The target was the transcriptional repressor NrdR, possibly a single domain of it.

Target sequence: MDCPFCSSQQSRVTDKRSSPGGIRRRRECLKCKRRYTTYEKISENGIFVLKKNGTKERFDRVKIETGVEKAFEKRPITKEQIEKMVKEIEEQLRRKGNKEVKSSIIGELVMRKIKKLDNVAYLRFASVYRDFQNIKDFKQELKDL

Starting minibinder sequence: GPNYSKKELIKLAEMLAELLYDTLGIDKDDFIKAFEKTMENSKNYKKISEYTQEYKDNGGTDKAFVKVHAKILDLMEQ

The predicted pose of the binder on its target:
């Protein structure tokens, strides 16, 4: 645990309290003598998504499911099939063990799953995900089918 | 070769027009007018009839739909 002020790895705990979110510790840096608070909690098995703009957000099953549902509008698919697809993607990401995943990788995994189920839904999802501008983009995607 | 009426060929094009509207916002009527103009050439009419037959021979599946529509789009770009 590095001191946020001087980066020393040496500190002492002056106070420790349990909380609903984990363990709160008041620390004093042994080098610079400044005090700070650390929180220790059990990892929630979270996957973080790295967006194009450099921000991070937690992997959100529902956000992905909503996007897939829109692509399947008027297509024969059940909500259970969509939920199973997104769960499988989440499980695949967890097996790789990476705590951060680029949003582009998640998008490609979703497109691959949709492609196996419904080519029309695939084209609808790809049009948003790859931001189709013209018929050339549409035709390029047809070549991948 | 297959003999399809103009109306039957336009029905296939309407499926593509809807998908292009959904994905690109292309006006459906404008697309159908361009498709009709393409069919004015008898050679193109024959090719489109062949593509329509291919789609139906393959059971009208999503895969057959996609493959035929790529061919239609290529023809219209000439």
């Amino acid at each position: 645990m590095d001191c946020p002020f001087c980066s020393s790895q040496q500190s002492r705990v002056t106070d420790k309290r349990s909380s609903p979110g984990g363990i709160r510790r008041r620390r004093e840096c042994l080098k610079c003598k400044r005090r700070y608070t650390t929180y220790e909690k059990i990892s929630e098995n979270g996957i973080f998504v790295l967006k194009k703009n450099g921000t991070k957000e937690r992997f959100d099953r529902v956000k992905i499911e909503t996007g897939v549902e829109k692509a399947f509008e008027k297509r024969p698919i059940t909500k259970e099939q969509i939920e199973k697809m997104v769960k499988e993607i989440e499980e695949q990401l967890r097996r790789k063990g990476n705590k951060e995943v680029k949003s582009s990788i998640i998008g490609e995994l979703v497109m691959r799953k949709i492609k196996k189920l419904d080519n029309v839904a695939y084209l609808r999802f790809a049009s948003v995900y790859r931001d189709f501008q013209n018929i050339k983009d549409f035709k390029q995607e047809l070549k991948d089918l | 070769g297959p003999n399809y009426s103009k109306k039957e060929l336009i029905k296939l094009a309407e499926m593509l027009a809807e998908l292009l509207y959904d994905t690109l916002g292309i006006d459906k009527d404008d697309f159908i007018k361009a498709f009709e103009k393409t069919m004015e050439n008898s050679k193109n009419y024959k090719k489109i009839s062949e593509y329509t037959q291919e789609y139906k021979d393959n059971g009208g599946t999503d895969k057959a739909f996609v493959k035929v529509h790529a061919k239609i789009l290529d023809l219209m770009e000439q």

All structures, and all gains and losses in binding reported here, were computed rather than measured.

In round 1, replacing binder L with V at position 20 and T with L at position 23 weakened predicted binding. Both original residues lay against target F138, and T23 also met target S127. The variant had no reliable pose. Shortening one side chain while enlarging its neighbor may have spoiled the fit around F138.

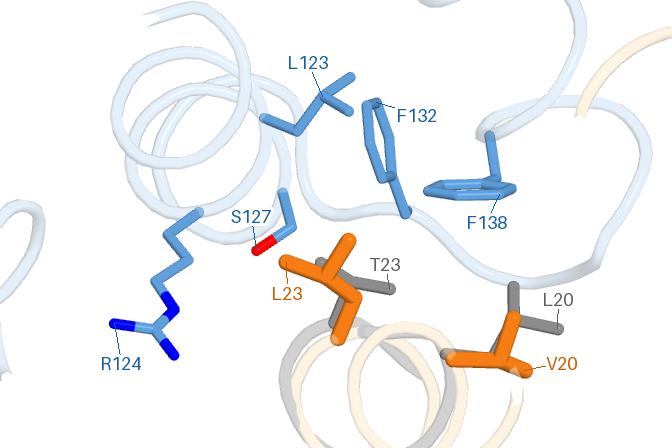
L to V at 20 and T to L at 23 near target S127 and F138, with old side chains gray, new ones orange and target residues blue. Each close-up shows one of several predicted models, with close polar atoms joined by dashes; the discussion ignores those that don't recur across predictions.

Under round 2's replacements, V to L at position 66 and A to L at position 70, predicted binding was better. In the binder's fourth helix, V66 had touched target L142 and L145, whereas L66 reached N119, V120, L123 and L142. Binder A70 had only grazed target L142, whereas L70 rested against K139 and K143.

Elsewhere, binder D62 gained contact with target V120, and binder H69 with F138, while binder L16, L19 and L24 lost target F138, L123 and Q133, respectively. The longer leucines probably filled space along the target's helices, and both were carried forward.

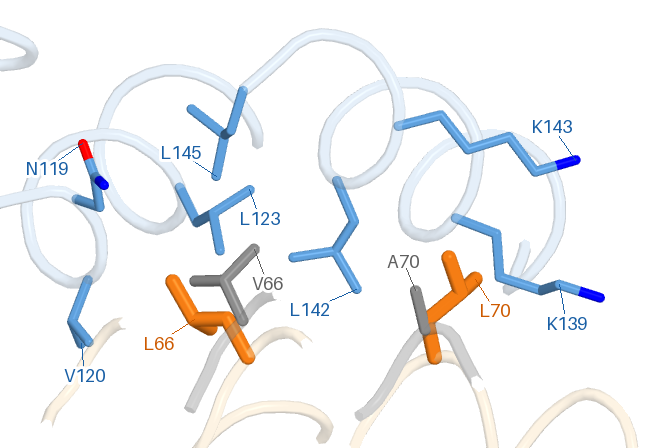
V to L at 66 and A to L at 70, with target N119, V120, L123, K139, L142 and K143.

In round 3, the binder with L to F at position 19 and D to K at position 62 was predicted to fall far below the best design so far. Binder L19 had touched target F138, and binder D62 had formed a salt bridge with target R75, despite lying near the like-charged D118. No dependable pose emerged. Lysine could have been repelled by R75, although the bulkier phenylalanine may also have contributed.

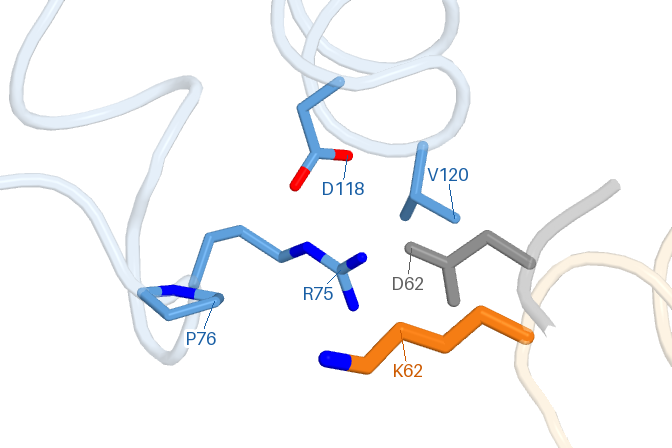
D to K at 62, with target R75, D118 and V120.

The round 4 variant, L to E at position 24 and D to Q at position 74, was predicted to bind far worse. Binder L24 had nestled against target F132, N134 and I135, and binder D74 had paired with target K139. The variant's placement was uncertain, plausibly because it put a charge on a largely nonpolar patch and removed a salt bridge.

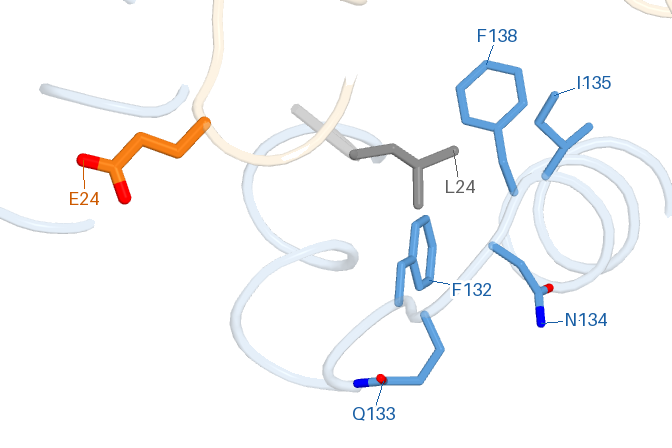
L to E at 24, overlaid on the earlier pose, with target F132, N134 and I135.

In round 5, E to Q at position 18 and L to A at position 66 greatly weakened predicted binding. Binder E18 had only brushed target K74, whereas binder L66 sat among target V120, L123 and L142. With no reliable pose to inspect, lost hydrophobic packing at 66 was the likelier explanation.

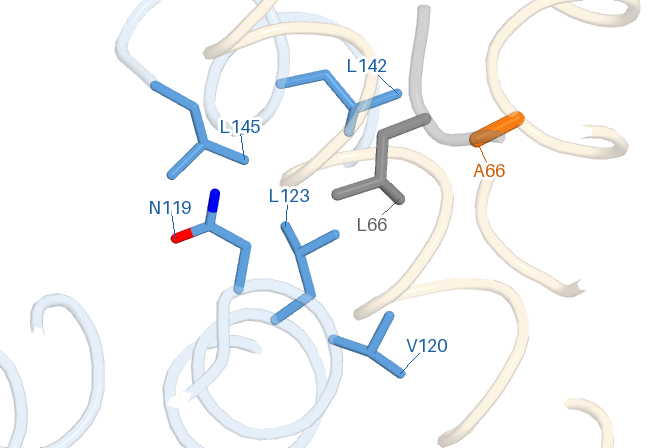
L to A at 66, overlaid on the earlier pose, with target V120, L123 and L142.

Under round 6's L to W at position 19, T to V at position 23 and D to A at position 74, predicted binding was far worse. The model could not place this binder with confidence. Tryptophan may have crowded target F138, valine lacked the hydroxyl of binder T23 beside target R124 and S127, and alanine could not pair with target K139.

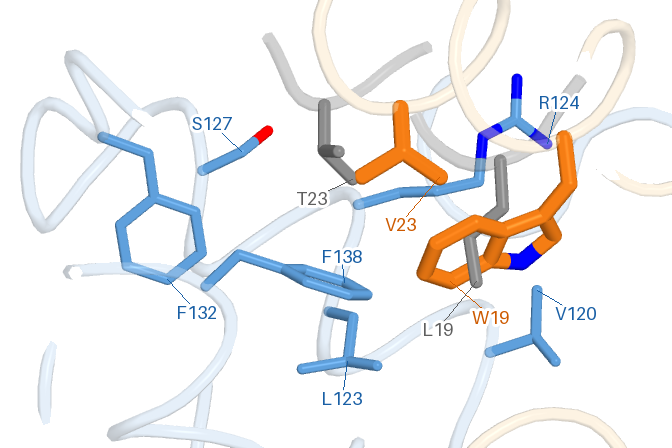
L to W at 19 and T to V at 23, with target R124, S127 and F138.

In round 7, the binder with L to R at position 19, L to I at position 20 and D to E at position 74 was predicted to trail the best design so far by a wide margin. Both leucines had contacted target F138, and no trustworthy pose remained. Glutamate kept the charge that had paired with target K139, so suspicion fell more on placing a charged arginine and a beta-branched isoleucine by the F138 ring.

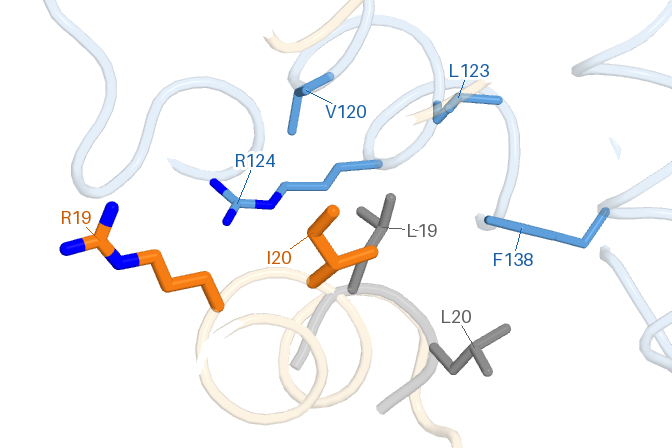
L to R at 19 and L to I at 20, overlaid on the earlier pose, with target L123, R124 and F138.

The round 8 variant, L to F at position 24, D to N at position 62 and E to R at position 77, was predicted to bind much more weakly. Its pose was unresolved. It gave up the salt bridges from binder D62 to target R75 and from binder E77 to target K139, and phenylalanine may have been too large beside target F132 and I135.

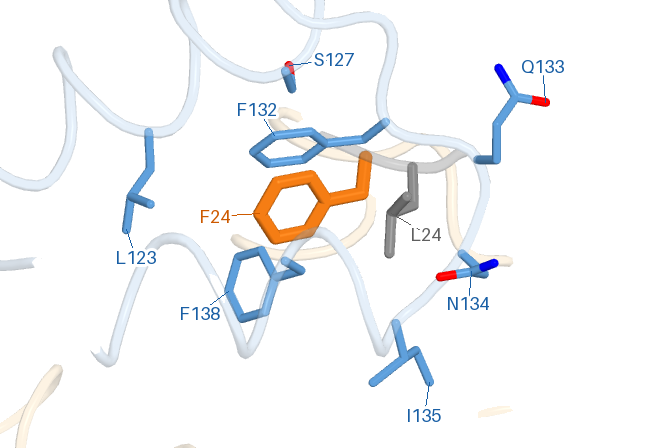
L to F at 24, overlaid on the earlier pose, with target F132, N134 and I135.

In round 9, L to F at position 19 and T to N at position 23 sharply reduced predicted binding. Both positions, in the binder's first helix, had bordered target F138. No reliable pose was found, as in round 3, which shared the phenylalanine. This suggested limited room at 19, although asparagine might also have packed less well than threonine.

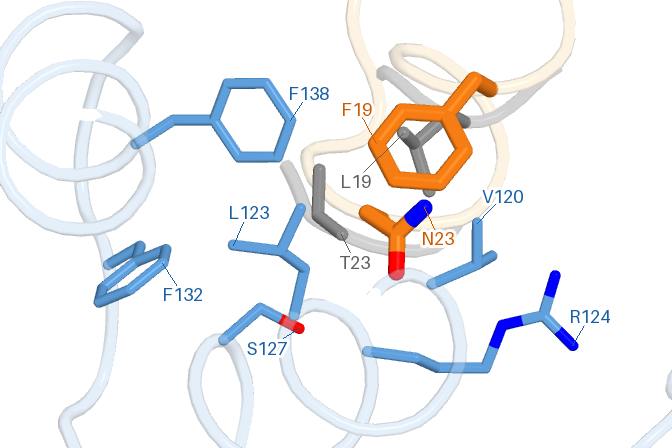
L to F at 19 and T to N at 23, with target R124, S127 and F138.

Under round 10's L to G at position 24 and L to E at position 66, predicted binding was much poorer. The variant lacked a credible pose. Glycine removed the side chain that had covered target F132 and I135, and glutamate brought charge toward target V120, L123 and L142, so both hydrophobic patches probably suffered.

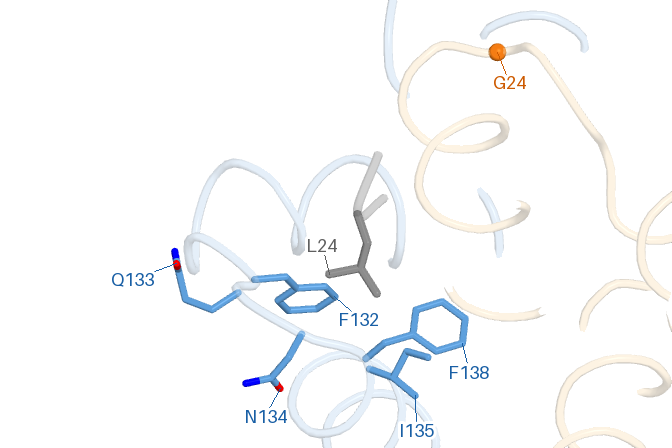
L to G at 24, overlaid on the earlier pose, with target F132, N134 and I135.

In round 11, the binder with Q to K at position 53, L to A at position 70 and I to N at position 72 was predicted to bind far less well than the best design so far. Its placement was uncertain. Of these binder residues, only L70 had steadily touched the target, at K139 and K143. Alanine presumably lost that packing, while asparagine at 72 may have disturbed the binder's own fold.

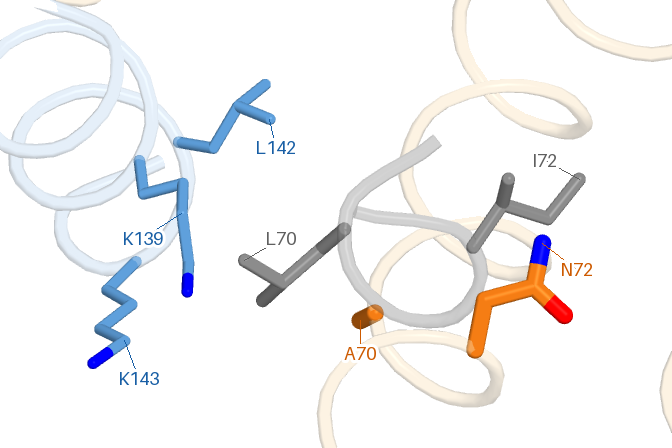
L to A at 70, overlaid on the earlier pose, with target K139, L142 and K143.

The round 12 variant, M to E at position 15, L to P at position 24 and H to F at position 69, was predicted to bind far worse. Binder M15 had made no stable target contact, and binder H69 had touched target F138. No dependable pose emerged. Proline may have distorted the helix end facing target F132 and I135, which left the effect of phenylalanine at 69 unknown.

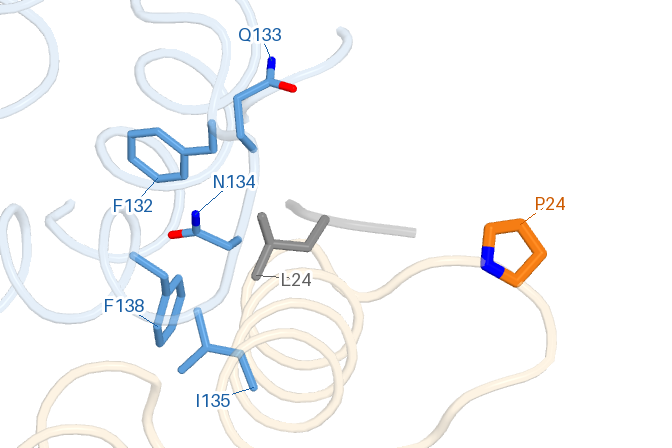
L to P at 24, overlaid on the earlier pose, with target F132, N134 and I135.

In round 13, M to P at position 15 and H to L at position 69 strengthened predicted binding. Binder L69 kept the histidine's contact with target F138 and added L142, and binder L24 also reached F138. Position 15 still had no lasting target contact. Leucine plausibly suited this nonpolar surface better than histidine, but its effect was not separated from the proline's. Both were retained.

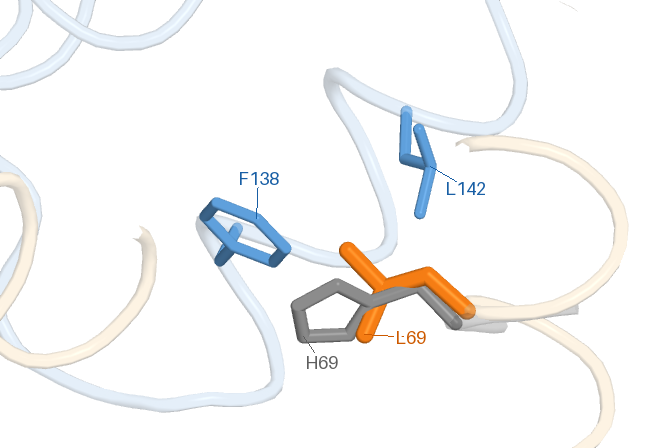
H to L at 69, with target F138 and L142.

Under round 14's Y to A at position 4, Y to K at position 51 and K to L at position 71, predicted binding was worse. None of these binder positions held a steady target contact before or after, so contacts did not explain the decline.

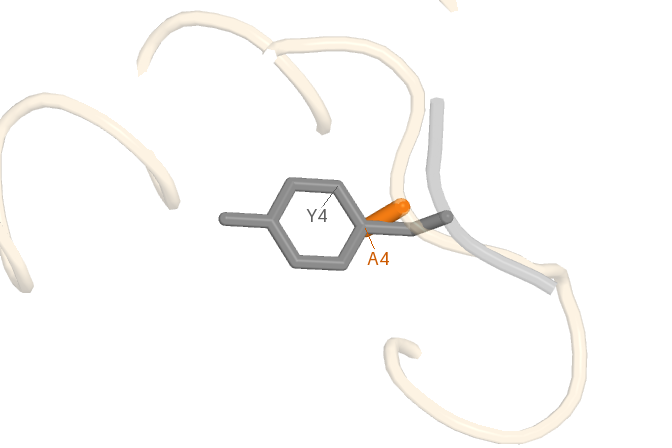
Y to A at 4, with no target residue near enough to be drawn.

In round 15, the binder with K to E at position 7, L to M at position 16 and D to S at position 27 was predicted to outbind the best design so far. Neither the old nor the new residues engaged the target consistently, leaving the gain unexplained. All three replacements were carried forward.

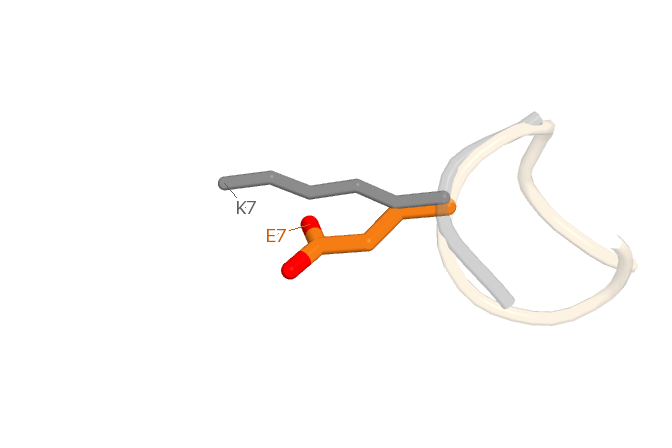
K to E at 7, with no target residue within drawing range.

The round 16 variant, T to D at position 23, D to H at position 62 and E to D at position 77, was predicted to bind much worse. It had no reliable pose. Aspartate at 23 put charge beside target F138, histidine probably forfeited the salt bridge to target R75, and the shorter acid at 77 may have fallen short of target K139.

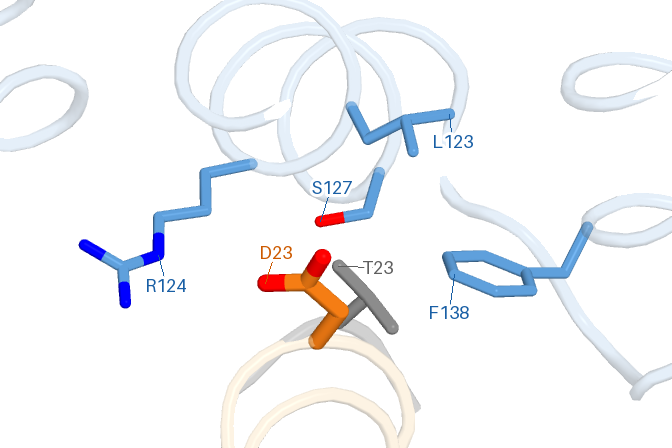
T to D at 23, with target R124, S127 and F138.

The best design overall came from round 15 and combined the replacements of rounds 2, 13 and 15. Its interface was modelled with confidence, and its predicted binding was far better than that of the starting design.

Final sequence: GPNYSKEELIKLAEPMAELLYDTLGISKDDFIKAFEKTMENSKNYKKISEYTQEYKDNGGTDKAFLKVLLKILDLMEQ

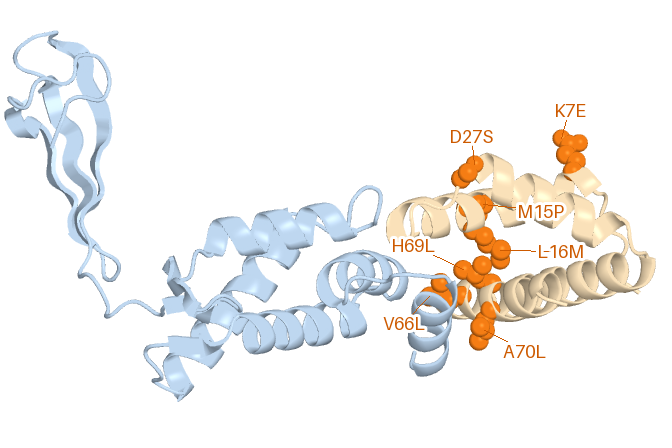
The final complex, with the target pale blue, the binder pale orange and side chains that differ from the start as orange spheres.

The predictions favored a leucine-rich binder face centered on target F138. In the binder's first helix, L19, L20, T23 and L24 surrounded that ring, with L24 extending to target F132 and I135. In the fourth helix, leucines at 66, 69, 70 and 73 covered the target surface running from V120 and L123 to F138, K139, L142 and K143. Acidic binder residues bordered this face: D22 paired with target R124, D62 with R75, and D74 and E77 with K139.

The predictions disfavored variants with aromatic or charged residues at binder positions 19 and 24, glycine or proline at 24, substitutes for the small, polar T23, alanine at 66 or 70, charge at 66, or loss of the acids at 62, 74 and 77. Because every round combined replacements, these preferences remained inferences about individual positions.